# Redesigning a minibinder for a Fusibacter enzyme

The target is citrate lyase holo-[acyl-carrier protein] synthase from Fusibacter.

Target sequence: MRLETLLEYREIKADVIQSLVSIDTRTVLVIRVNIPGPDKRTRWALKLFDEAVRSVESSFESQLIAYEAVTFRLEERVEPVEYVHILYVDLEPNDVKLRCVQIEESHSIGRIFDLDVYDEKGQSLTRAHLGLGIRKCYLCDRPAYECARGRVHALSELELFLISKAEGL

Starting binder: NSAREERIRFLETQLNGFQRLLKVVEKHIAKLEAEKPKSDKDRKEQEKKLKKDRNVKAFLEDEVKETKEELAKAKQ

Backbone model:
């Protein structure tokens, strides 16, 4: 994968989110799953992603007014891009974020989910913004960023855990 | 068989998602083009937003084209 292509993907995704918040003042919810390693489009990753989407749809029901489902993809010679689902939600941004954190903490595999909420100014809401605790690793109770940064868990251990959870769905 | 059918459904969902997102971006471009800037500052800001949106539109058009090609291959 070319570094410029990955940066271009990130810029395009950010610009899409900005376009969405510019045309409509509704809250934007971006659904992803935290898949380690370079291959993010495996069948088991898709199952985990679909469960994240289902959990959000079940929680918000009719409050999902505009519904966009996208998968950003680069060409074969570059790193695969992630599964992404983008929604408008007819609730205030703080209420959406609170419910997203509740999903992430209460669902049996919710620590794998990555539910990002953007307000009408295009700003990403954080757990700290709501006075909530930090995101934790889905394999242990350490902060997720510490486990990722320190490579506390082997990639194979992370993948086996995720595959096991996907098979249970 | 089943794997082929799953890939077709996935690609159809992806195509629909990109097409809907493209419509949102096109609507935003039309809204920006209809706005009459009241100052040089407003005009420059409008031009920046249009440039970003046109980049996003071009990206989405490429993704729609590629998804249609893959869908056609999967249905063969």
């Amino acid at each position: 994968m070319r570094l410029e292509t990955l940066l271009e993907y990130r810029e395009i995704k950010a610009d899409v989110i900005q376009s969405l918040v510019s045309i409509d003042t509704r809250t934007v919810l971006v659904i992803r799953v935290n898949i380690p390693g370079p291959d993010k489009r495996t069948r088991w990753a898709l199952k985990l992603f679909d469960e994240a989407v289902r959990s959000v749809e079940s929680s918000f029901e009719s409050q999902l007014i505009a519904y966009e489902a996208v998968t950003f993809r680069l060409e074969e010679r570059v790193e695969p891009v992630e599964y992404v689902h983008i929604l408008y939600v007819d609730l205030e941004p703080n209420d959406v974020k609170l419910r997203c954190v509740q999903i992430e903490e209460s669902h049996s595999i919710g620590r794998i989910f990555d539910l990002d909420v953007y307000d009408e100014k295009g700003q990403s809401l954080t757990r700290a913004h709501l006075g909530l605790g930090i995101r934790k690793c889905y394999l242990c109770d350490r902060p997720a960023y510490e486990c990722a940064r320190g490579r506390v868990h082997a990639l194979s251990e992370l993948e086996l855990f995720l595959i096991s959870k996907a098979e249970g769905l | 068989n089943s794997a082929r059918e799953e890939r077709i459904r996935f690609l159809e969902t992806q195509l629909n998602g990109f097409q809907r997102l493209l419509k949102v971006v096109e609507k935003h471009i039309a809204k920006l083009e209809a706005e009459k800037p009241k100052s040089d500052k407003d005009r420059k800001e409008q031009e920046k937003k249009l440039k970003k949106d046109r980049n996003v539109k071009a990206f989405l058009e490429d993704e729609v084209k590629e998804t249609k090609e893959e869908l056609a291959k999967a249905k063969q």

Every structure and binding outcome here is predicted by computation, not measured.

1. The first design is Phe59→Trp/Glu70→Leu. The binder's Phe59 rests against target Ile12 and Phe72, while Glu70 only grazes target Arg73. The variant's predicted hold on the target is essentially unchanged, so the starting design stays. Trp59 keeps the old contacts and reaches target Leu74, and Leu70 remains peripheral. The larger ring seems to fit, though the pair brings no net gain.

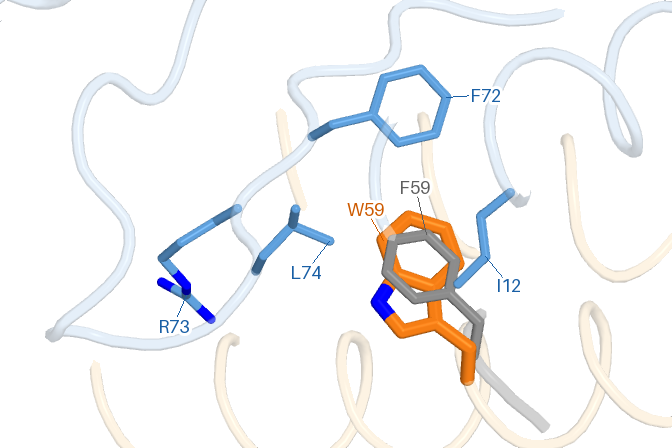
Phe59→Trp beside target Ile12, Phe72 and Leu74, with the old side chain gray, the new one orange and target residues blue. Dashes in these pictures mark polar contacts in a single prediction; the discussion ignores those that don't recur across predictions.

2. Next comes Phe59→Trp/Glu66→Asp. Phe59 lies on target Ile12 and Phe72, and Glu66 sits near a like charge, target Glu75. Relative to the starting design, this one is predicted to bind better, and both substitutions carry forward. Trp59 adds target Leu3, Asp66 forms a salt bridge with target Arg2, and binder Asn55 and Ala58 engage target Met1. Since Trp59 also appeared in design 1, trading repulsion for attraction at position 66 may be the difference.

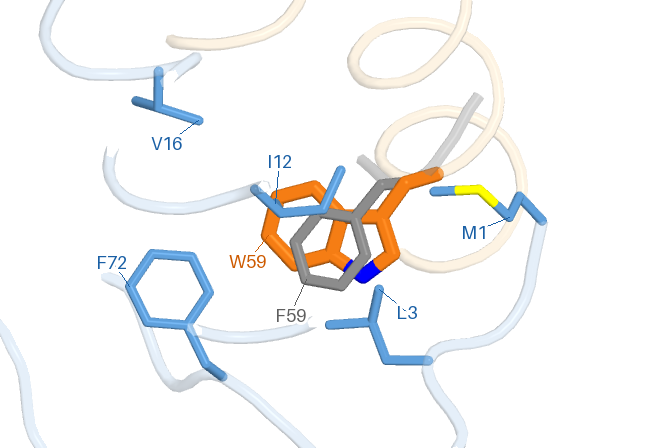
Phe59→Trp among target Met1, Leu3, Ile12, Val16 and Phe72.

3. In Arg20→Lys/Asp62→Trp, the outgoing arginine touches target Glu68, and the aspartate hydrogen-bonds to the backbone of target Met1. Predicted affinity comes out about even with the best design so far, which stays. Lys20 still meets Glu68, and Trp62 lies against target Met1 and Arg2. The salt bridges from binder Asp66 and Glu70 disappear, so the new packing may simply offset lost polar contacts.

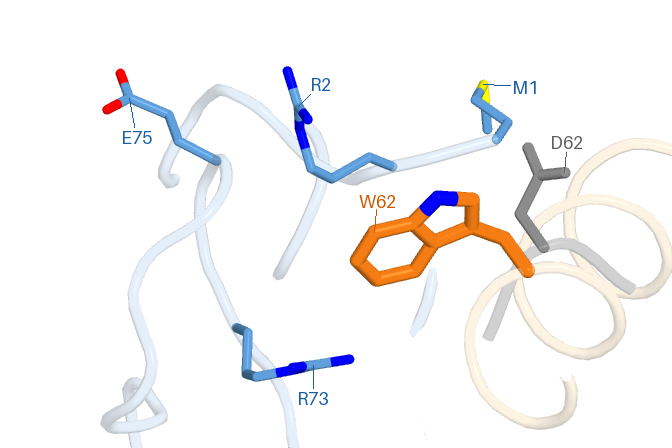
Asp62→Trp with target Met1, Arg2, Arg73 and Glu75.

4. Val56→Arg/Glu70→Arg replaces a valine that sits against target Asp15 and a glutamate paired with target Arg73. With these substitutions, the binder is expected to bind far more loosely, and neither is kept. The prediction finds no reliable placement for it, leaving no contacts to read. Arginine could be too bulky at 56, or could repel target Arg73 from position 70.

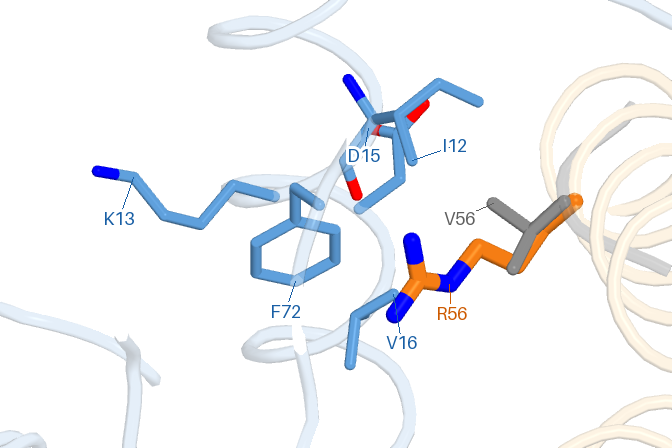
Val56→Arg, laid onto the earlier design's pose, near target Ile12, Asp15, Val16 and Phe72.

5. Asn55→Asp/Glu70→Gly changes a residue touching target Met1, along with the partner of target Arg73. Computed affinity declines, and the pair is dropped. Asp55 still touches Met1, but Gly70 has no lasting contact. The missing salt bridge may matter, although design 3 lost it without a net penalty. Glycine's tendency to destabilize helices is another possible cause.

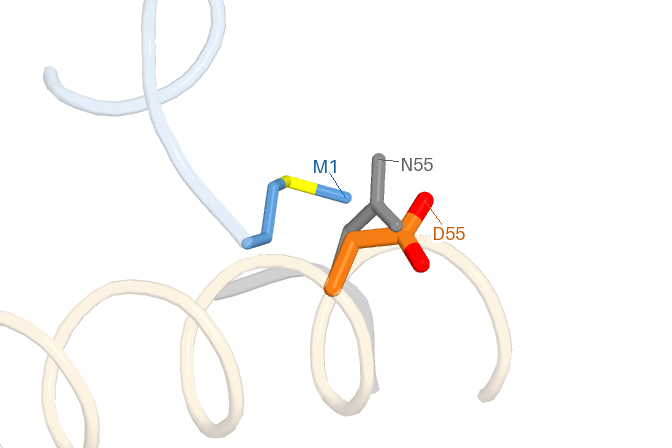
Asn55→Asp next to target Met1.

6. In Thr13→Lys/Lys52→Ile, the threonine only brushes target Ala69, and the lysine lies against target Asp15. The modelled hold on the target is stronger, making this the best design so far. Ile52 spreads across target Asp15, Gln18 and Ser19, while Lys13 just reaches target Glu68. Binder Trp59 gains target Val16, though the first helix gives up some packing. A branched hydrophobic side chain plausibly fits this face of the target helix better than flexible lysine, but the two substitutions are not tested separately.

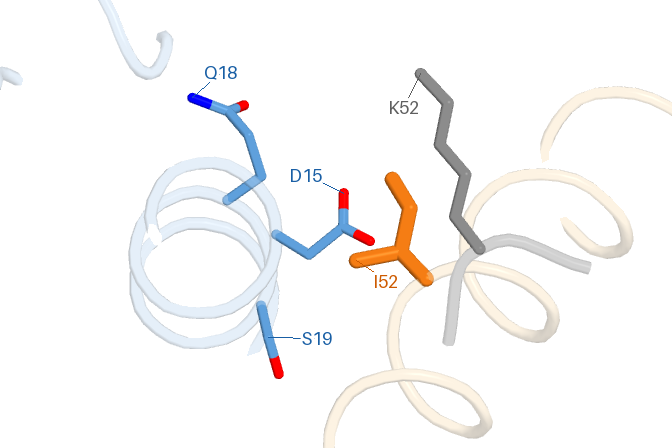
Lys52→Ile against target Asp15, Gln18 and Ser19.

7. Ile52→Val/Asp53→Glu alters that isoleucine, which spans target Asp15, Gln18 and Ser19, and its neighbor, which hydrogen-bonds to Ser19. Relative to the best design so far, the variant is predicted to bind worse and is set aside. Val52 no longer reaches Ser19, while Glu53 keeps the hydrogen bond and leans on that serine. Valine may cover too little surface, or glutamate may be longer than the site suits.

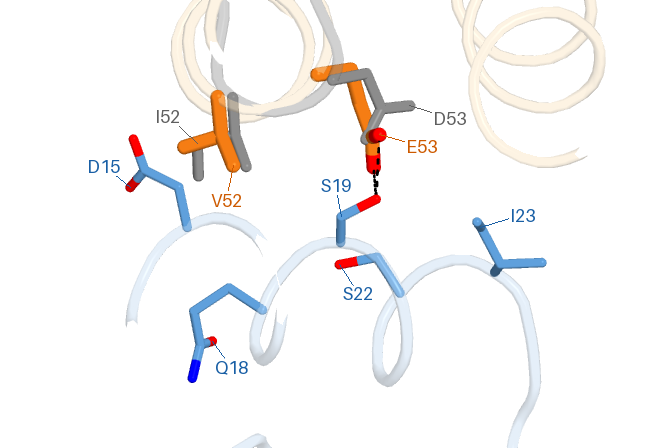
Ile52→Val/Asp53→Glu facing target Asp15, Gln18, Ser19 and Ser22.

8. With Lys13→Tyr/Phe18→Thr, the lysine being replaced skims target Glu68, and the phenylalanine covers target Val70 and Thr71. Computed affinity comes out roughly level, so neither substitution is adopted. Tyr13 touches and hydrogen-bonds to target His85, whereas Thr18 makes only glancing contact with target Ala69 and Thr71. A gain at one position may cancel a loss at the other.

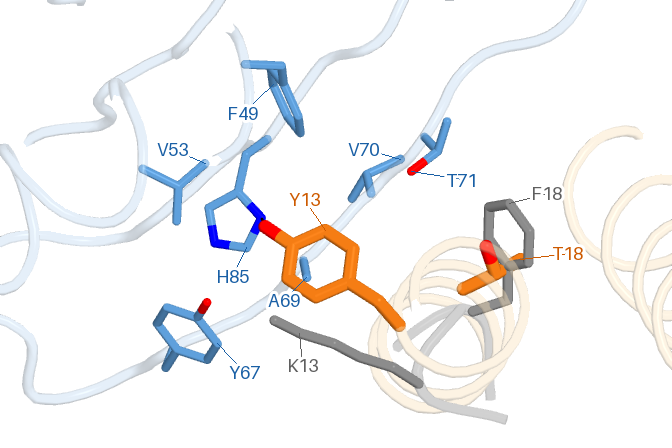
Lys13→Tyr/Phe18→Thr with target Ala69, Val70, Thr71 and His85.

9. Leu21→His/Lys49→His changes two light contacts: Leu21 with target Val16 and Leu20, and Lys49 with target Ser22. The binder is predicted to bind much as before, and the best design so far stands. His21 settles against target Val16 and Val70, His49 hydrogen-bonds to Ser22, and the binder shifts on the target. The contacts alone do not explain why nothing is gained.

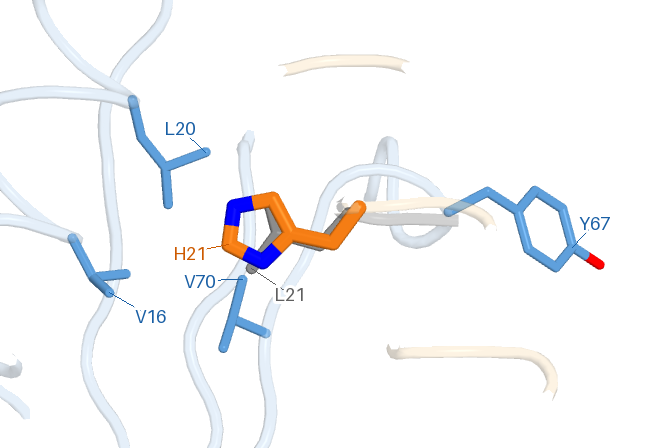
Leu21→His among target Val16, Leu20, Tyr67 and Val70.

10. His28→Tyr/Glu63→Asp replaces a histidine that hydrogen-bonds to target Ser22 and touches Ile23, plus a glutamate that forms a salt bridge with target Arg73. Predicted affinity declines sharply, and the pair is discarded. No trustworthy binding arrangement emerges. Tyrosine may be too long for the histidine's niche, or aspartate too short to reach Arg73, but the two cannot be separated here.

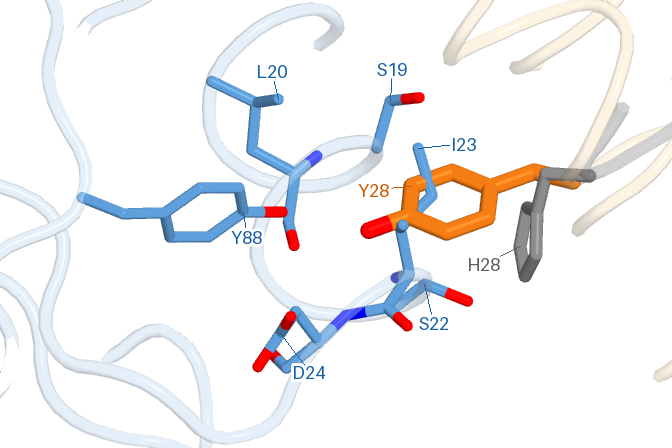
His28→Tyr, laid onto the earlier design's pose, near target Ser19, Ser22 and Ile23.

11. In Arg7→Trp/Val24→Met, the arginine has no consistent target contact, and the valine touches target Ile23. The predicted hold is stronger, and both substitutions join the best design so far. Met24 keeps Ile23 and extends to target Tyr67 and Tyr88, while Trp7 only grazes target Arg73 and Tyr83. Binder Arg20 also gains a hydrogen bond to the backbone of target Ala66. Methionine's long, flexible side chain probably helps by reaching an aromatic patch that valine cannot, though Trp7 may contribute.

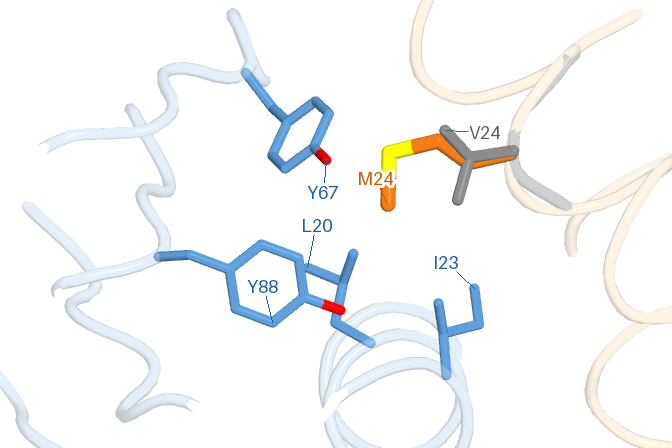
Val24→Met beside target Leu20, Ile23, Tyr67 and Tyr88.

12. Gly17→Asn/Val25→Phe enlarges two residues that sit just within reach of target Glu68 and Ile23, respectively. Relative to the best design so far, it is expected to bind worse and is not kept. Asn17 makes no stable contact, while Phe25 presses on target Ser19 and Ile23. Contacts form near the target's N-terminus, but binder Leu21, Met24 and Ile52 lose target Leu20, Tyr88 and Gln18, respectively. The added bulk may pry neighboring side chains away.

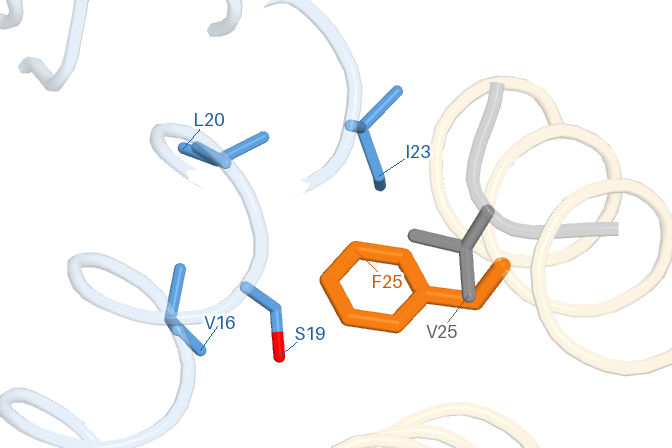
Val25→Phe with target Val16, Ser19, Leu20 and Ile23.

13. In Val25→Ser/Glu63→Gln, the valine lightly touches target Ile23, and the glutamate now only brushes target Thr71. Modelled affinity comes out far behind, so the pair is left out. Ser25 still grazes Ile23, and Gln63 loses steady contact. Binder Arg20 loses its backbone hydrogen bond, Ile52 its contact with target Gln18, and Glu70 its salt bridge. The local changes hardly explain so large a drop, though Glu63 was also replaced in design 10, hinting that it matters.

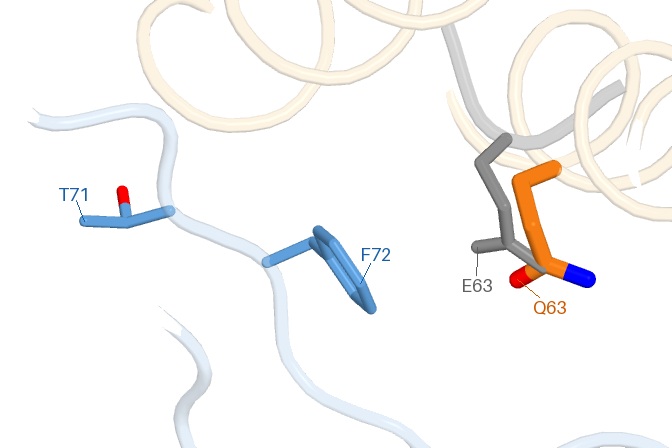
Glu63→Gln near target Thr71 and Phe72.

14. Ser2→Gln/Glu6→His changes two residues facing target Arg43: the serine skims it, and the glutamate forms a salt bridge with it. Predicted binding stays about as before, and neither is taken up. Gln2 has no lasting contact, while His6 rests on target Leu46 and hydrogen-bonds to target Asp50. These contacts appear to compensate for the salt bridge.

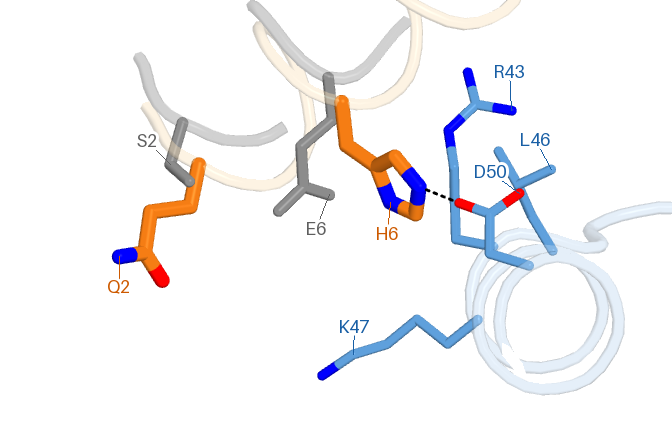
Ser2→Gln/Glu6→His with target Arg43, Leu46 and Asp50.

15. Arg20→Tyr/Asp53→Asn replaces the residues that hydrogen-bond to the backbone of target Ala66 and to target Ser19, respectively. Computed affinity declines, and the best design so far remains. Tyr20 lies against target Glu68 without the backbone bond, Asn53 keeps its bond to Ser19, and binder Leu21 loses target Leu20. As in design 7, the hydrogen bond from position 53 survives, so aspartate's particular size and charge may count. Tyr20 could also be responsible.

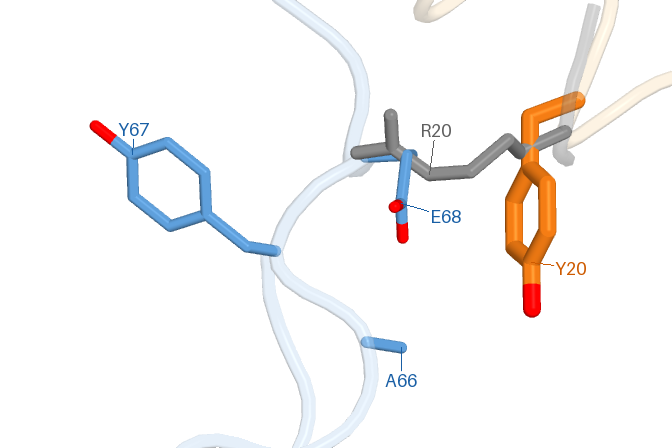
Arg20→Tyr beside target Ala66, Tyr67 and Glu68.

16. In Phe18→Ile/Arg20→His, the phenylalanine contacts target Val70, and the arginine bonds to the backbone of target Ala66. The predicted hold is about unchanged, and the substitutions are not carried forward. Ile18 only brushes Val70, while His20 leans on target Tyr67. Arginine's hydrogen bond therefore seems replaceable, which suggests its loss alone does not explain design 15.

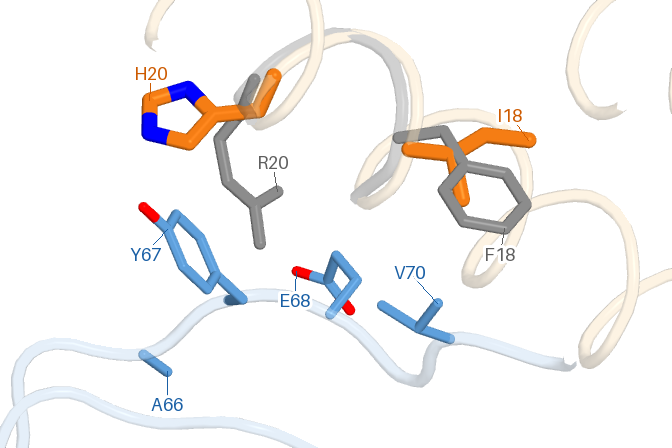
Phe18→Ile/Arg20→His with target Ala66, Tyr67, Glu68 and Val70.

The best design overall is design 11, which carries Arg7→Trp/Thr13→Lys/Val24→Met/Lys52→Ile/Phe59→Trp/Glu66→Asp. It is predicted to bind far better than the starting design, with a confidently modelled interface.

Final binder: NSAREEWIRFLEKQLNGFQRLLKMVEKHIAKLEAEKPKSDKDRKEQEKKLKIDRNVKAWLEDEVKDTKEELAKAKQ

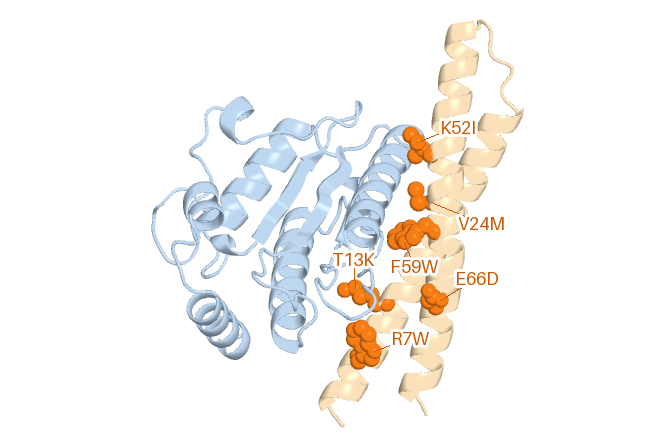
The final complex, with the target pale blue, the binder pale orange and side chains that differ from the start as orange spheres.

The predictions favor a binder that lays hydrophobic side chains along the target's helix from Ile12 to Ile23 and the neighboring strand and loop. On the binder's second helix, that means a large aromatic at 59 against target Ile12, Val16 and Phe72, a compact valine at 56, and isoleucine at 52 against target Asp15 and Gln18. On the first helix, it means a long, flexible methionine at 24 reaching target Ile23, Tyr67 and Tyr88, Leu21 against target Leu20, and Phe10 over target Leu46, Thr71 and Tyr83.

Among polar residues, the predictions favor keeping His28 at target Ser22, Asp53 at target Ser19, Glu70 opposite target Arg73, and Glu63. Binder positions 6, 13, 18 and 20 appear more tolerant. Because every substitution comes paired with another, the cautions are provisional: avoid arginine at 56 and 70, glycine at 70, tyrosine at 28, phenylalanine or serine at 25, and a negative charge close to target Glu75.